The target is an immunity protein 35 domain-containing protein from Actinomycetes.

Target sequence (possibly a single domain): MGAKVMDIEQLMDKLGRSGVTVILKVDDERMAEGGEPWTLVMSGPGLGEQGFIRAESSSLNDCLEQGFVRLRARPGDWEWLTEIL

Starting nanobody, numbered sequentially rather than by an antibody scheme: EVQLLESGGGEVQPGGSLRLSCAASGFLLKHQDLSWYRQAPGKQREWVSTIFDGDYTVYAESVKGRFTISRDNAKNTLYLQMSSLRAEDTAVYYCAKLKSGGVTEPGEESVEYWGQGTLVTVKP

Predicted complex (target, then binder):
């Protein structure tokens, strides 16, 4: 916390270069129903064996935070994630 | 009551194909994250594939290119098309509904409801 926040394009580019496919979605039906309309899915070889992380939340930032906690627990160089939230 | 009922298992020769079905009742598959798992004799249950809301799909490395997960929301049914089957694919296959909200991963703690399982045997 207190670290510089990367923009979404730079974030997705850096994740992609690390072997992570990133999908960000907002769902209009969940938005209208007052649910949690934001979804993050991460997958790909950068996550290691048997890899996905899916987060669903009321805001994009919460999705990213929740997903990155799980990504940082996986093998790989993920320390840079602490600088964006 | 929520139920997941698998069918389509059976015996098949190496290189053969099978299509597994999972009929859901008590909830709509639409907007859900759904998975297949399998358990070979003497082994722990392992993740095979997931289809997310919006029909994005991911696969375990061991089945990528050979298995296809799909769903038909009108029939409330999840499918696993298996091809190029090998002896190591022999297992009981389970469909699963993943928990809504929060964070999910392939581990079994992400599963809210399990099916009963259907046996697939690939002959030597």
């Amino acid at each position: 916390m207190g670290a510089k926040v990367m923009d979404i394009e730079q974030l997705m580019d850096k994740l992609g270069r690390s072997g992570v496919t990133v999908i960000l979605k907002v769902d209009d039906e969940r938005m209208a129903e007052g649910g949690e309309p934001w979804t993050l899915v991460m997958s790909g070889p950068g996550l290691g064996e048997q890899g996905f992380i899916r987060a669903e939340s009321s805001s994009l930032n919460d999705c990213l935070e929740q997903g990155f906690v799980r990504l940082r627990a996986r093998p790989g160089d993920w320390e840079w994630l602490t600088e964006i939230l | 009551e929520v139920q997941l009922l698998e069918s389509g298992g059976g015996e098949v020769q190496p290189g053969g194909s099978l299509r597994l079905s999972c009929a859901a009742s008590g909830f709509l598959l639409k907007h859900q994250d759904l998975s297949w798992y399998r358990q070979a004799p003497g082994k722990q249950r392992e993740w095979v594939s997931t289809i997310f809301d919006g029909d994005y799909t991911v696969y375990a490395e061991s089945v990528k290119g050979r298995f296809t997960i799909s769903r038909d929301n009108a029939k409330n049914t999840l499918y696993l098309q298996m091809s190029s089957l090998r002896a190591e694919d022999t297992a009981v296959y389970y469909c699963a509904k993943l928990k809504s909200g929060g964070v999910t991963e392939p581990g079994e703690e992400s599963v809210e409801y399990w099916g009963q399982g259907t046996l697939v045997t690939v002959k030597p």

All structures and changes in binding described here are computed by a model, and none has been measured experimentally.

## Variant 1: p.Phe52Arg

Binder Phe52, in CDR2, rests against target Val41, Phe52 and Arg54. With arginine in its place, predicted affinity decreases sharply, and the starting design remains the parent. The model cannot place this variant on the target with confidence, so no new contacts can be assigned. Losing the aromatic ring while bringing a positive charge near target Arg54 is a plausible cause.

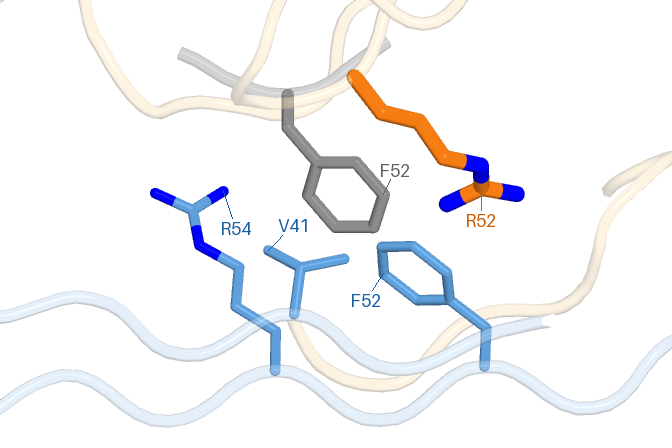
The p.Phe52Arg site, with the old side chain in gray, the new one in orange, and target Val41, Phe52 and Arg54 in blue. Here and below, any dashes link polar atoms that lie close in one sampled model; the description keeps to bonds found in a majority of the models.

## Variant 2: p.Pro106Ser

Pro106 in the binder's CDR3 lies against target Phe52. The serine variant is expected to be a stronger binder and becomes the parent. Serine keeps that contact, while binder Glu61 gains packing and a backbone hydrogen bond with target Gln50, and the backbone of binder Gly101 bonds to target Arg54. Removing the proline ring may let the loop settle more favorably.

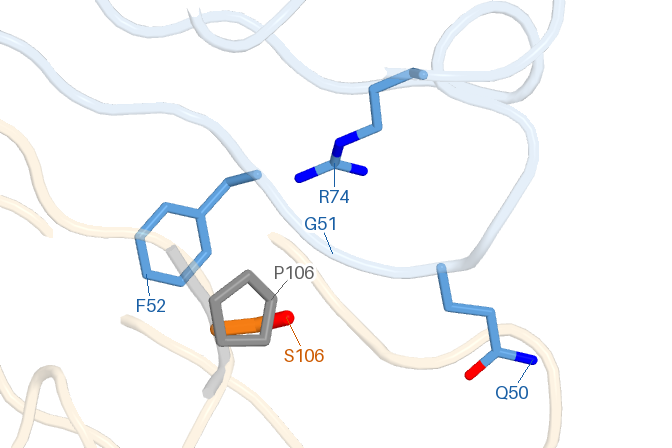
The p.Pro106Ser site with target Gln50, Gly51, Phe52 and Arg74.

## Variant 3: p.Thr50Asp

Binder Thr50, in CDR2, also touches target Phe52. Computed binding goes down with aspartate, and the replacement is dropped. Asp50 still meets that residue and binder Ser106 reaches target Gly51, but binder His31 loses its hydrogen bond to target Glu29. A carboxylate probably pays a price for shedding water beside a nonpolar ring.

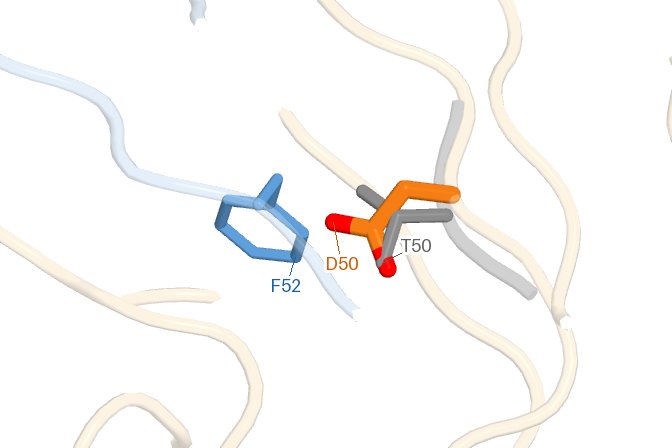
The p.Thr50Asp replacement beside target Phe52.

## Variant 4: p.Lys30Arg

Lys30 in the binder's CDR1 only grazes target Glu29. Arginine leaves predicted affinity essentially unchanged, so the parent is kept. Arg30 finds no stable partner on the target, although binder Ser106 picks up contact with target Gly51. Exchanging one positive side chain for another appears to matter little at this peripheral position.

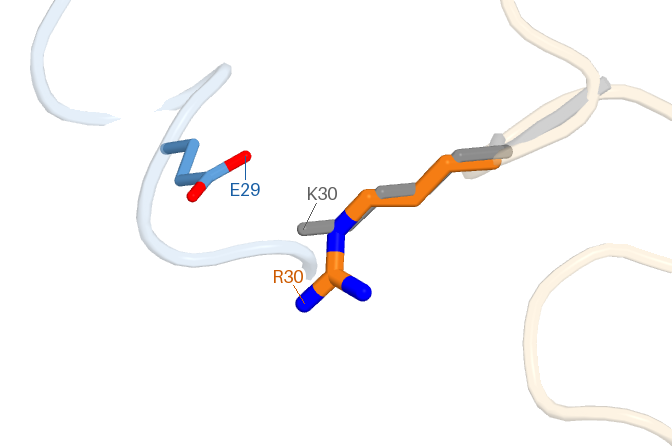
Close-up of p.Lys30Arg with target Glu29.

## Variant 5: p.Tyr56Glu

Binder Tyr56, in CDR2, covers target Ile23 and Val41 and hydrogen-bonds to target Ser43. The glutamate variant is predicted to bind about as well as the parent and is not retained. Glu56 contacts target Ile23 and forms a salt bridge with target Lys25. Elsewhere, binder Asp53 gains a salt bridge to target Arg54, while CDR3 loses hydrogen bonds to target Arg54 and Glu56. The gains and losses may roughly cancel.

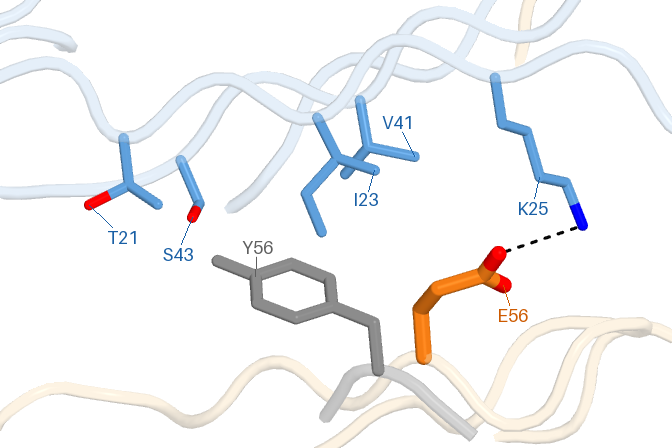
The p.Tyr56Glu site with target Thr21, Ile23, Lys25, Val41 and Ser43.

## Variant 6: p.Ser100Asn

Ser100 in the binder's CDR3 makes only glancing contact with target Arg54 and Glu56. Computed binding holds about level with asparagine, and the parent stands. Asn100 has no lasting target contact, which probably explains the tolerance. Binder Gly101 and Thr104 each lose a hydrogen bond to target Arg54 without evident cost.

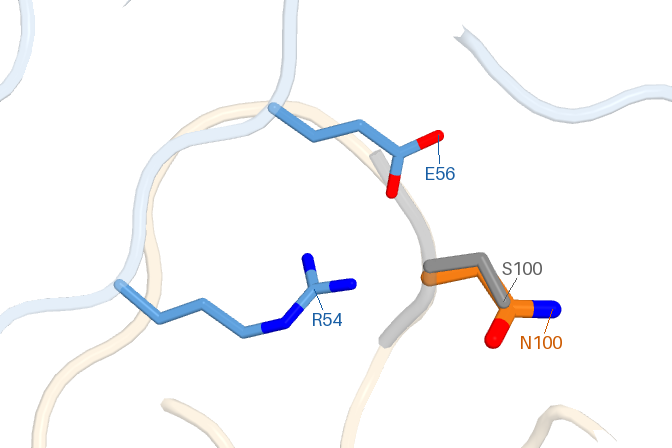
The p.Ser100Asn replacement near target Arg54 and Glu56.

## Variant 7: p.Asp33Trp

Binder Asp33, in CDR1, forms a salt bridge with target Arg54. With tryptophan here, the design is expected to be a much weaker binder and is discarded. The indole meets target Thr39, Val41 and Arg54, but the salt bridge is gone, as is the bond from binder Gly101 to that arginine. Despite the added packing, so large a ring may crowd the arginine, and the effect of bulk cannot be separated here from that of the lost charge.

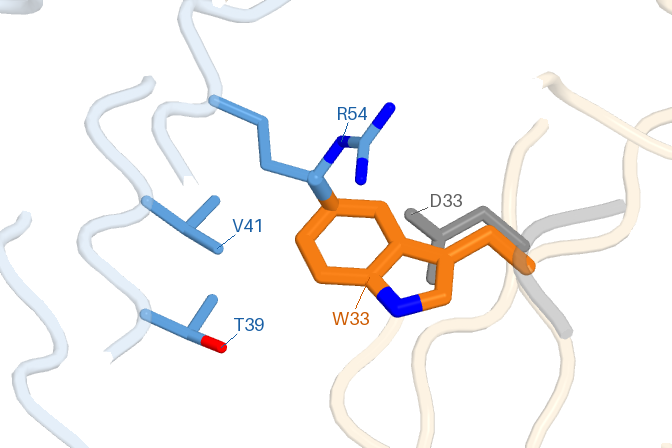
Close-up of p.Asp33Trp with target Thr39, Val41 and Arg54.

## Variant 8: p.Gly102Phe

Gly102 in the binder's CDR3 pairs with target Glu56 through a main-chain hydrogen bond. Predicted affinity decreases with phenylalanine, so glycine stays. Phe102 preserves the bond and reaches target Gln66, but neighboring binder Gly101 and Thr104 give up hydrogen bonds to the target. The loop may favor a backbone shape that glycine adopts more easily.

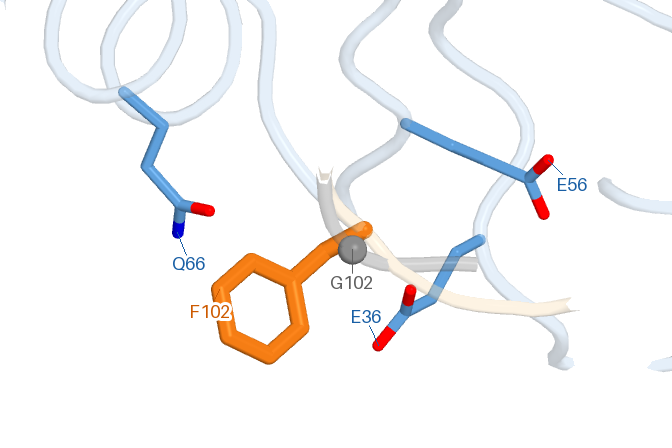
The p.Gly102Phe site with target Glu36, Glu56 and Gln66.

## Variant 9: p.Phe52Trp

This replacement enlarges binder Phe52, the CDR2 ring seated on target Val41, Phe52 and Arg54. By the model, the variant is far less likely to bind, and it is set aside. Tryptophan touches the same residues, and binder Gly101 loses its bond to target Arg54, so the contacts hardly explain a drop this large. Taken with the arginine result, it suggests a site closely fitted to phenylalanine.

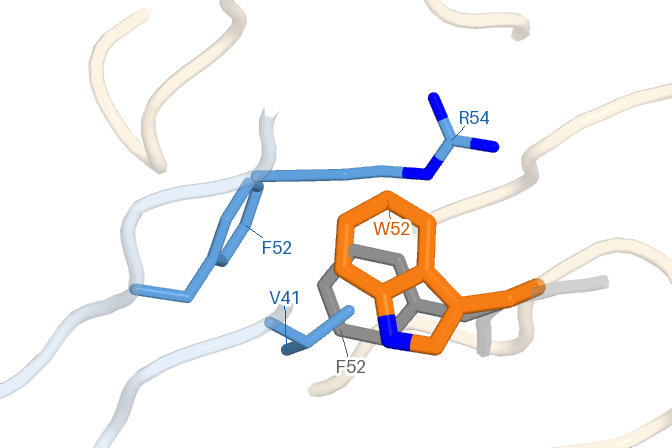
The p.Phe52Trp replacement among target Val41, Phe52 and Arg54.

## Variant 10: p.Val103His

Binder Val103, in CDR3, nestles against Ala55 on a target strand and Gln66 and Arg70 on a target helix. Computed binding goes down steeply with histidine, and the parent is unchanged. His103 keeps target Ala55 and Arg70 but loses Gln66, and nearby CDR3 hydrogen bonds to target Arg54 and Glu56 disappear. The larger, more polar ring probably fits poorly between strand and helix.

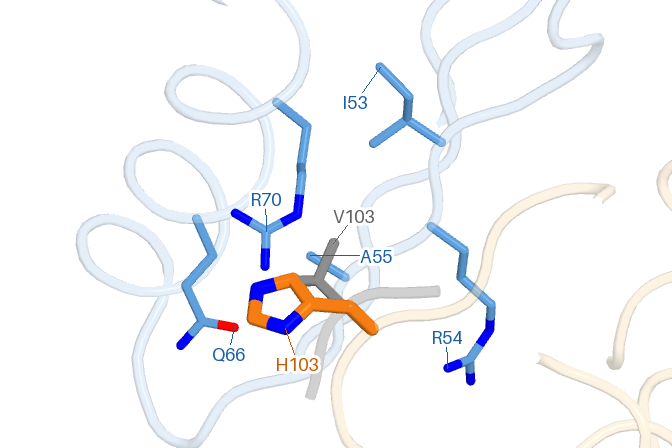
The p.Val103His site with target Ile53, Arg54, Ala55, Gln66 and Arg70.

## Variant 11: p.Tyr56Trp

In the parent, binder Tyr56 lies over target Ile23 and Val41 and bonds to target Ser43. Tryptophan makes no appreciable difference to predicted affinity and is not adopted. Of those partners, Trp56 keeps only Ile23. Since glutamate is also tolerated, the tyrosine's hydrogen bond and its contact with target Val41 seem dispensable.

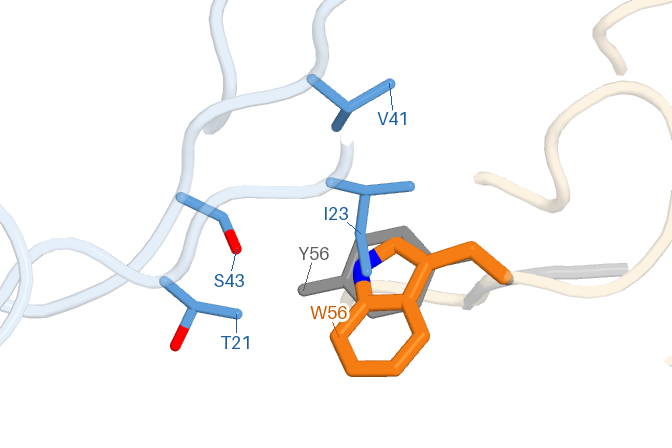
Close-up of p.Tyr56Trp with target Thr21, Ile23, Val41 and Ser43.

## Variant 12: p.Ser106Asp

Binder Ser106, inherited from variant 2, touches target Phe52. The aspartate variant is expected to bind much like the parent, and serine is kept. Asp106 adds contact with target Gly51, hydrogen bonds to the backbone of target Phe52 and a salt bridge to target Arg74, while binder Glu61 loses its bond to target Gln50. That loss and the cost of desolvating a charge may offset the new interactions.

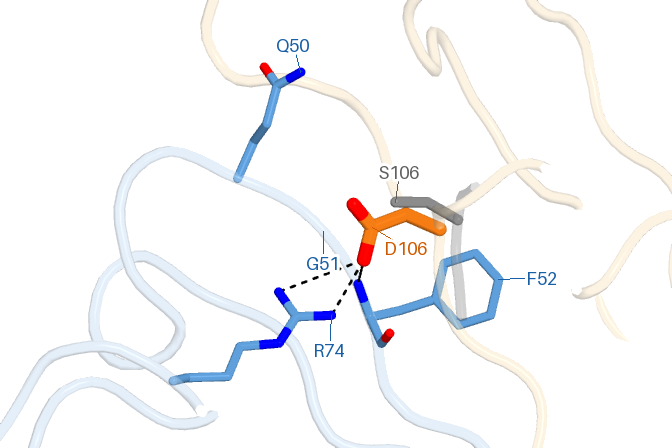
The p.Ser106Asp replacement near target Gln50, Gly51, Phe52 and Arg74.

## Variant 13: p.Gly102Tyr

Tyrosine replaces binder Gly102, whose backbone bonds to that of target Glu56. The variant is predicted to bind worse and goes no further. Tyr102 keeps the bond and touches target Glu36. Despite some gains around binder Ser106, binder His31, Asp53 and Gly101 lose polar links to target Glu29, Lys25 and Arg54, respectively. As with phenylalanine, a bulky side chain here probably disturbs how the loop sits.

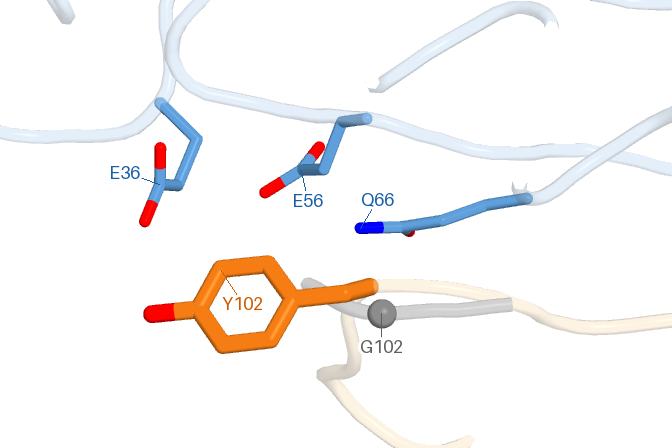
Close-up of p.Gly102Tyr with target Glu36, Glu56 and Gln66.

## Variant 14: p.Thr104Val

Thr104 in the binder's CDR3 holds target Arg54 through main-chain pairing and a further hydrogen bond. Predicted affinity increases with valine, and this variant, which also carries p.Pro106Ser, becomes the parent. Val104 retains the main-chain bond and now lies against the arginine. Binder Lys30 gains a salt bridge to target Glu29, binder Leu98 reaches target Phe52, and the backbone of binder Gly102 bonds to target Arg54. Valine has nearly the shape of threonine, so a methyl may simply suit the arginine's aliphatic stem better than a hydroxyl does.

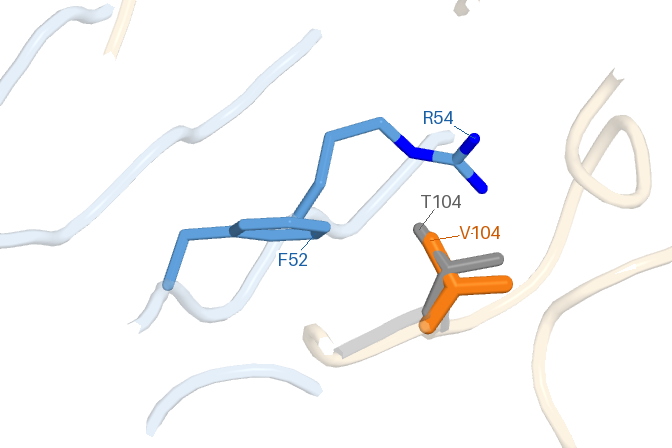
The p.Thr104Val site with target Phe52 and Arg54.

## Variant 15: p.Val103Asp

Aspartate is placed at binder Val103, which contacts target Ala55, Gln66 and Arg70. The result is expected to be a far weaker binder, so valine remains. Asp103 forms a salt bridge with target Arg70 but no longer reaches Gln66, and binder Lys30 loses its bridge to target Glu29. Together with the histidine variant, this points to a need for compact nonpolar packing that a charge pair cannot replace.

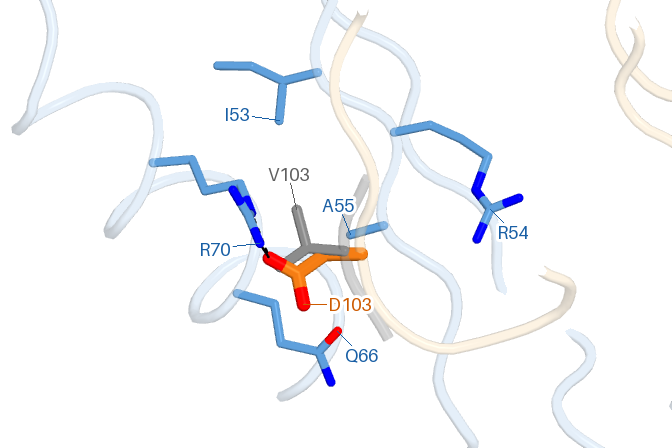
The p.Val103Asp replacement among target Ile53, Arg54, Ala55, Gln66 and Arg70.

## Variant 16: p.Lys99Pro

Binder Lys99, in CDR3, hydrogen-bonds to target Arg54 through its backbone. Computed binding is about the same with proline, which is not carried forward. Pro99 makes the same bond, and binder Ser106 gains contact with target Gly51. The position seems to contribute mainly through its main chain, whose carbonyl proline preserves.

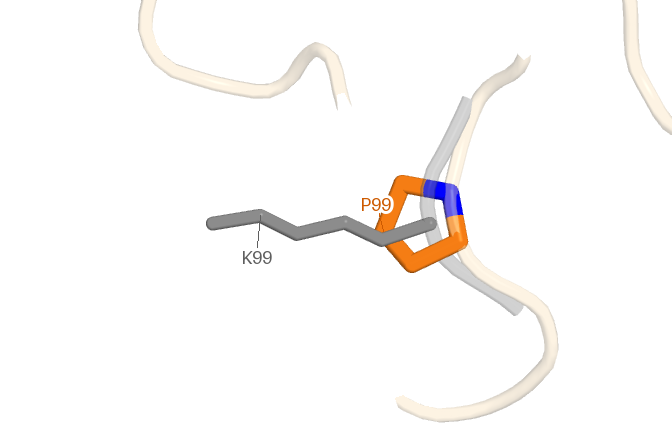
Close-up of p.Lys99Pro, with no target residue near enough to be drawn.

## Variant 17: p.Asp33Thr

In the current parent, binder Asp33 forms its salt bridge with target Arg54 but also sits near the like charge of target Glu56. With threonine, computed binding goes up, and the variant becomes the parent. Thr33 both hydrogen-bonds to the arginine and rests against it, and binder His31 gains contact with target Arg30. A small neutral residue probably relieves the repulsion while still holding the arginine. Tryptophan also removes the charge, so its penalty more likely reflects bulk.

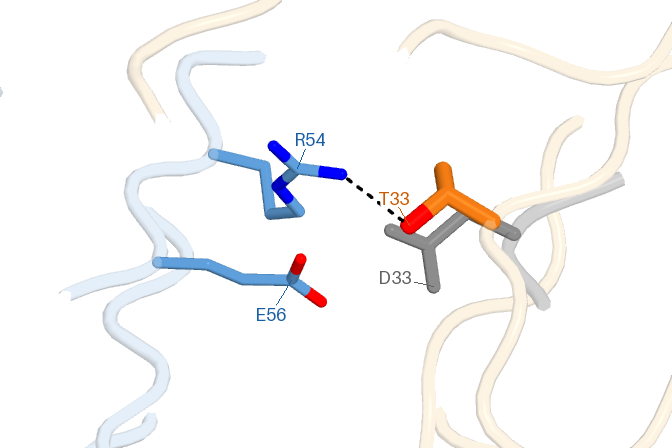
The p.Asp33Thr site with target Arg54 and Glu56.

## Variant 18: p.Ser106Asn

Asparagine replaces binder Ser106, which still lies against target Phe52. By the model, the variant is about as likely to bind as the parent, and it is not adopted. Asn106 adds contact with target Gly51 and a hydrogen bond to the backbone of target Phe52. Aspartate and asparagine each match serine, suggesting that the earlier gain here comes from removing proline.

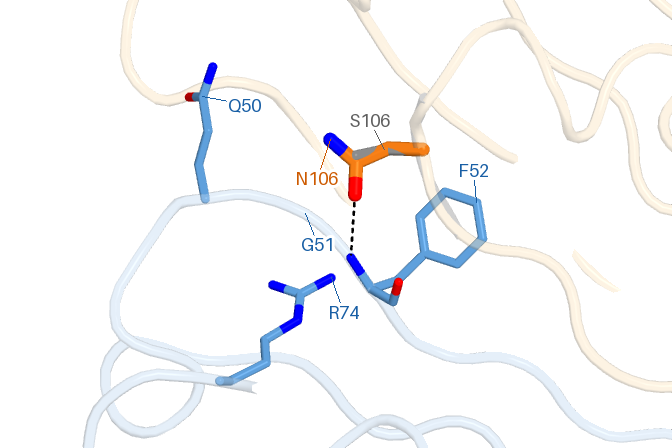
Close-up of p.Ser106Asn with target Gln50, Gly51, Phe52 and Arg74.

## Final design and target preferences

The best design is variant 17, which carries p.Asp33Thr + p.Thr104Val + p.Pro106Ser. It is predicted to bind far better than the starting nanobody, and its interface is modelled with confidence.

Final sequence: EVQLLESGGGEVQPGGSLRLSCAASGFLLKHQTLSWYRQAPGKQREWVSTIFDGDYTVYAESVKGRFTISRDNAKNTLYLQMSSLRAEDTAVYYCAKLKSGGVVESGEESVEYWGQGTLVTVKP

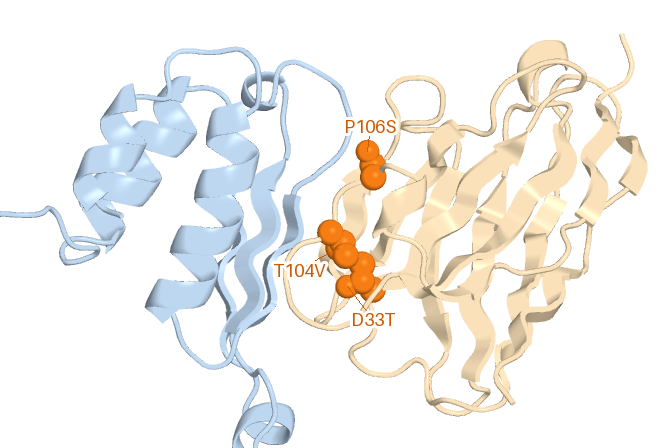
The whole final complex, with the target in pale blue, the binder in pale orange and the side chains that differ from the start as orange spheres.

The predictions favor a binder organized around the target segment from Phe52 to Glu56. Binder Trp47, Thr50, Phe52, Val58, Leu98 and Ser106 surround target Phe52, while the CDR3 backbone pairs with target Arg54 and Glu56. Salt bridges flank this core, from binder Asp53 to target Lys25 and Arg30 and from binder Glu105 to target Arg70 and Arg74, although no variant replaces either acid.

Among the residues tried in the binder, the model prefers phenylalanine at 52, glycine at 102 and compact, nonpolar valine at 103 and 104. It also favors a small, neutral hydrogen-bonding residue at 33 and a small polar residue over proline at 106. Positions 30, 56, 99 and 100 tolerate the replacements made, without predicted gain.

The predictions disfavor larger side chains at binder position 52, bulky rings at 33 or 102, a carboxylate at 50, and polar or charged residues at 103. An added salt bridge or hydrogen bond does not reliably raise predicted affinity, and fit around target Phe52 and Arg54 appears to count for more.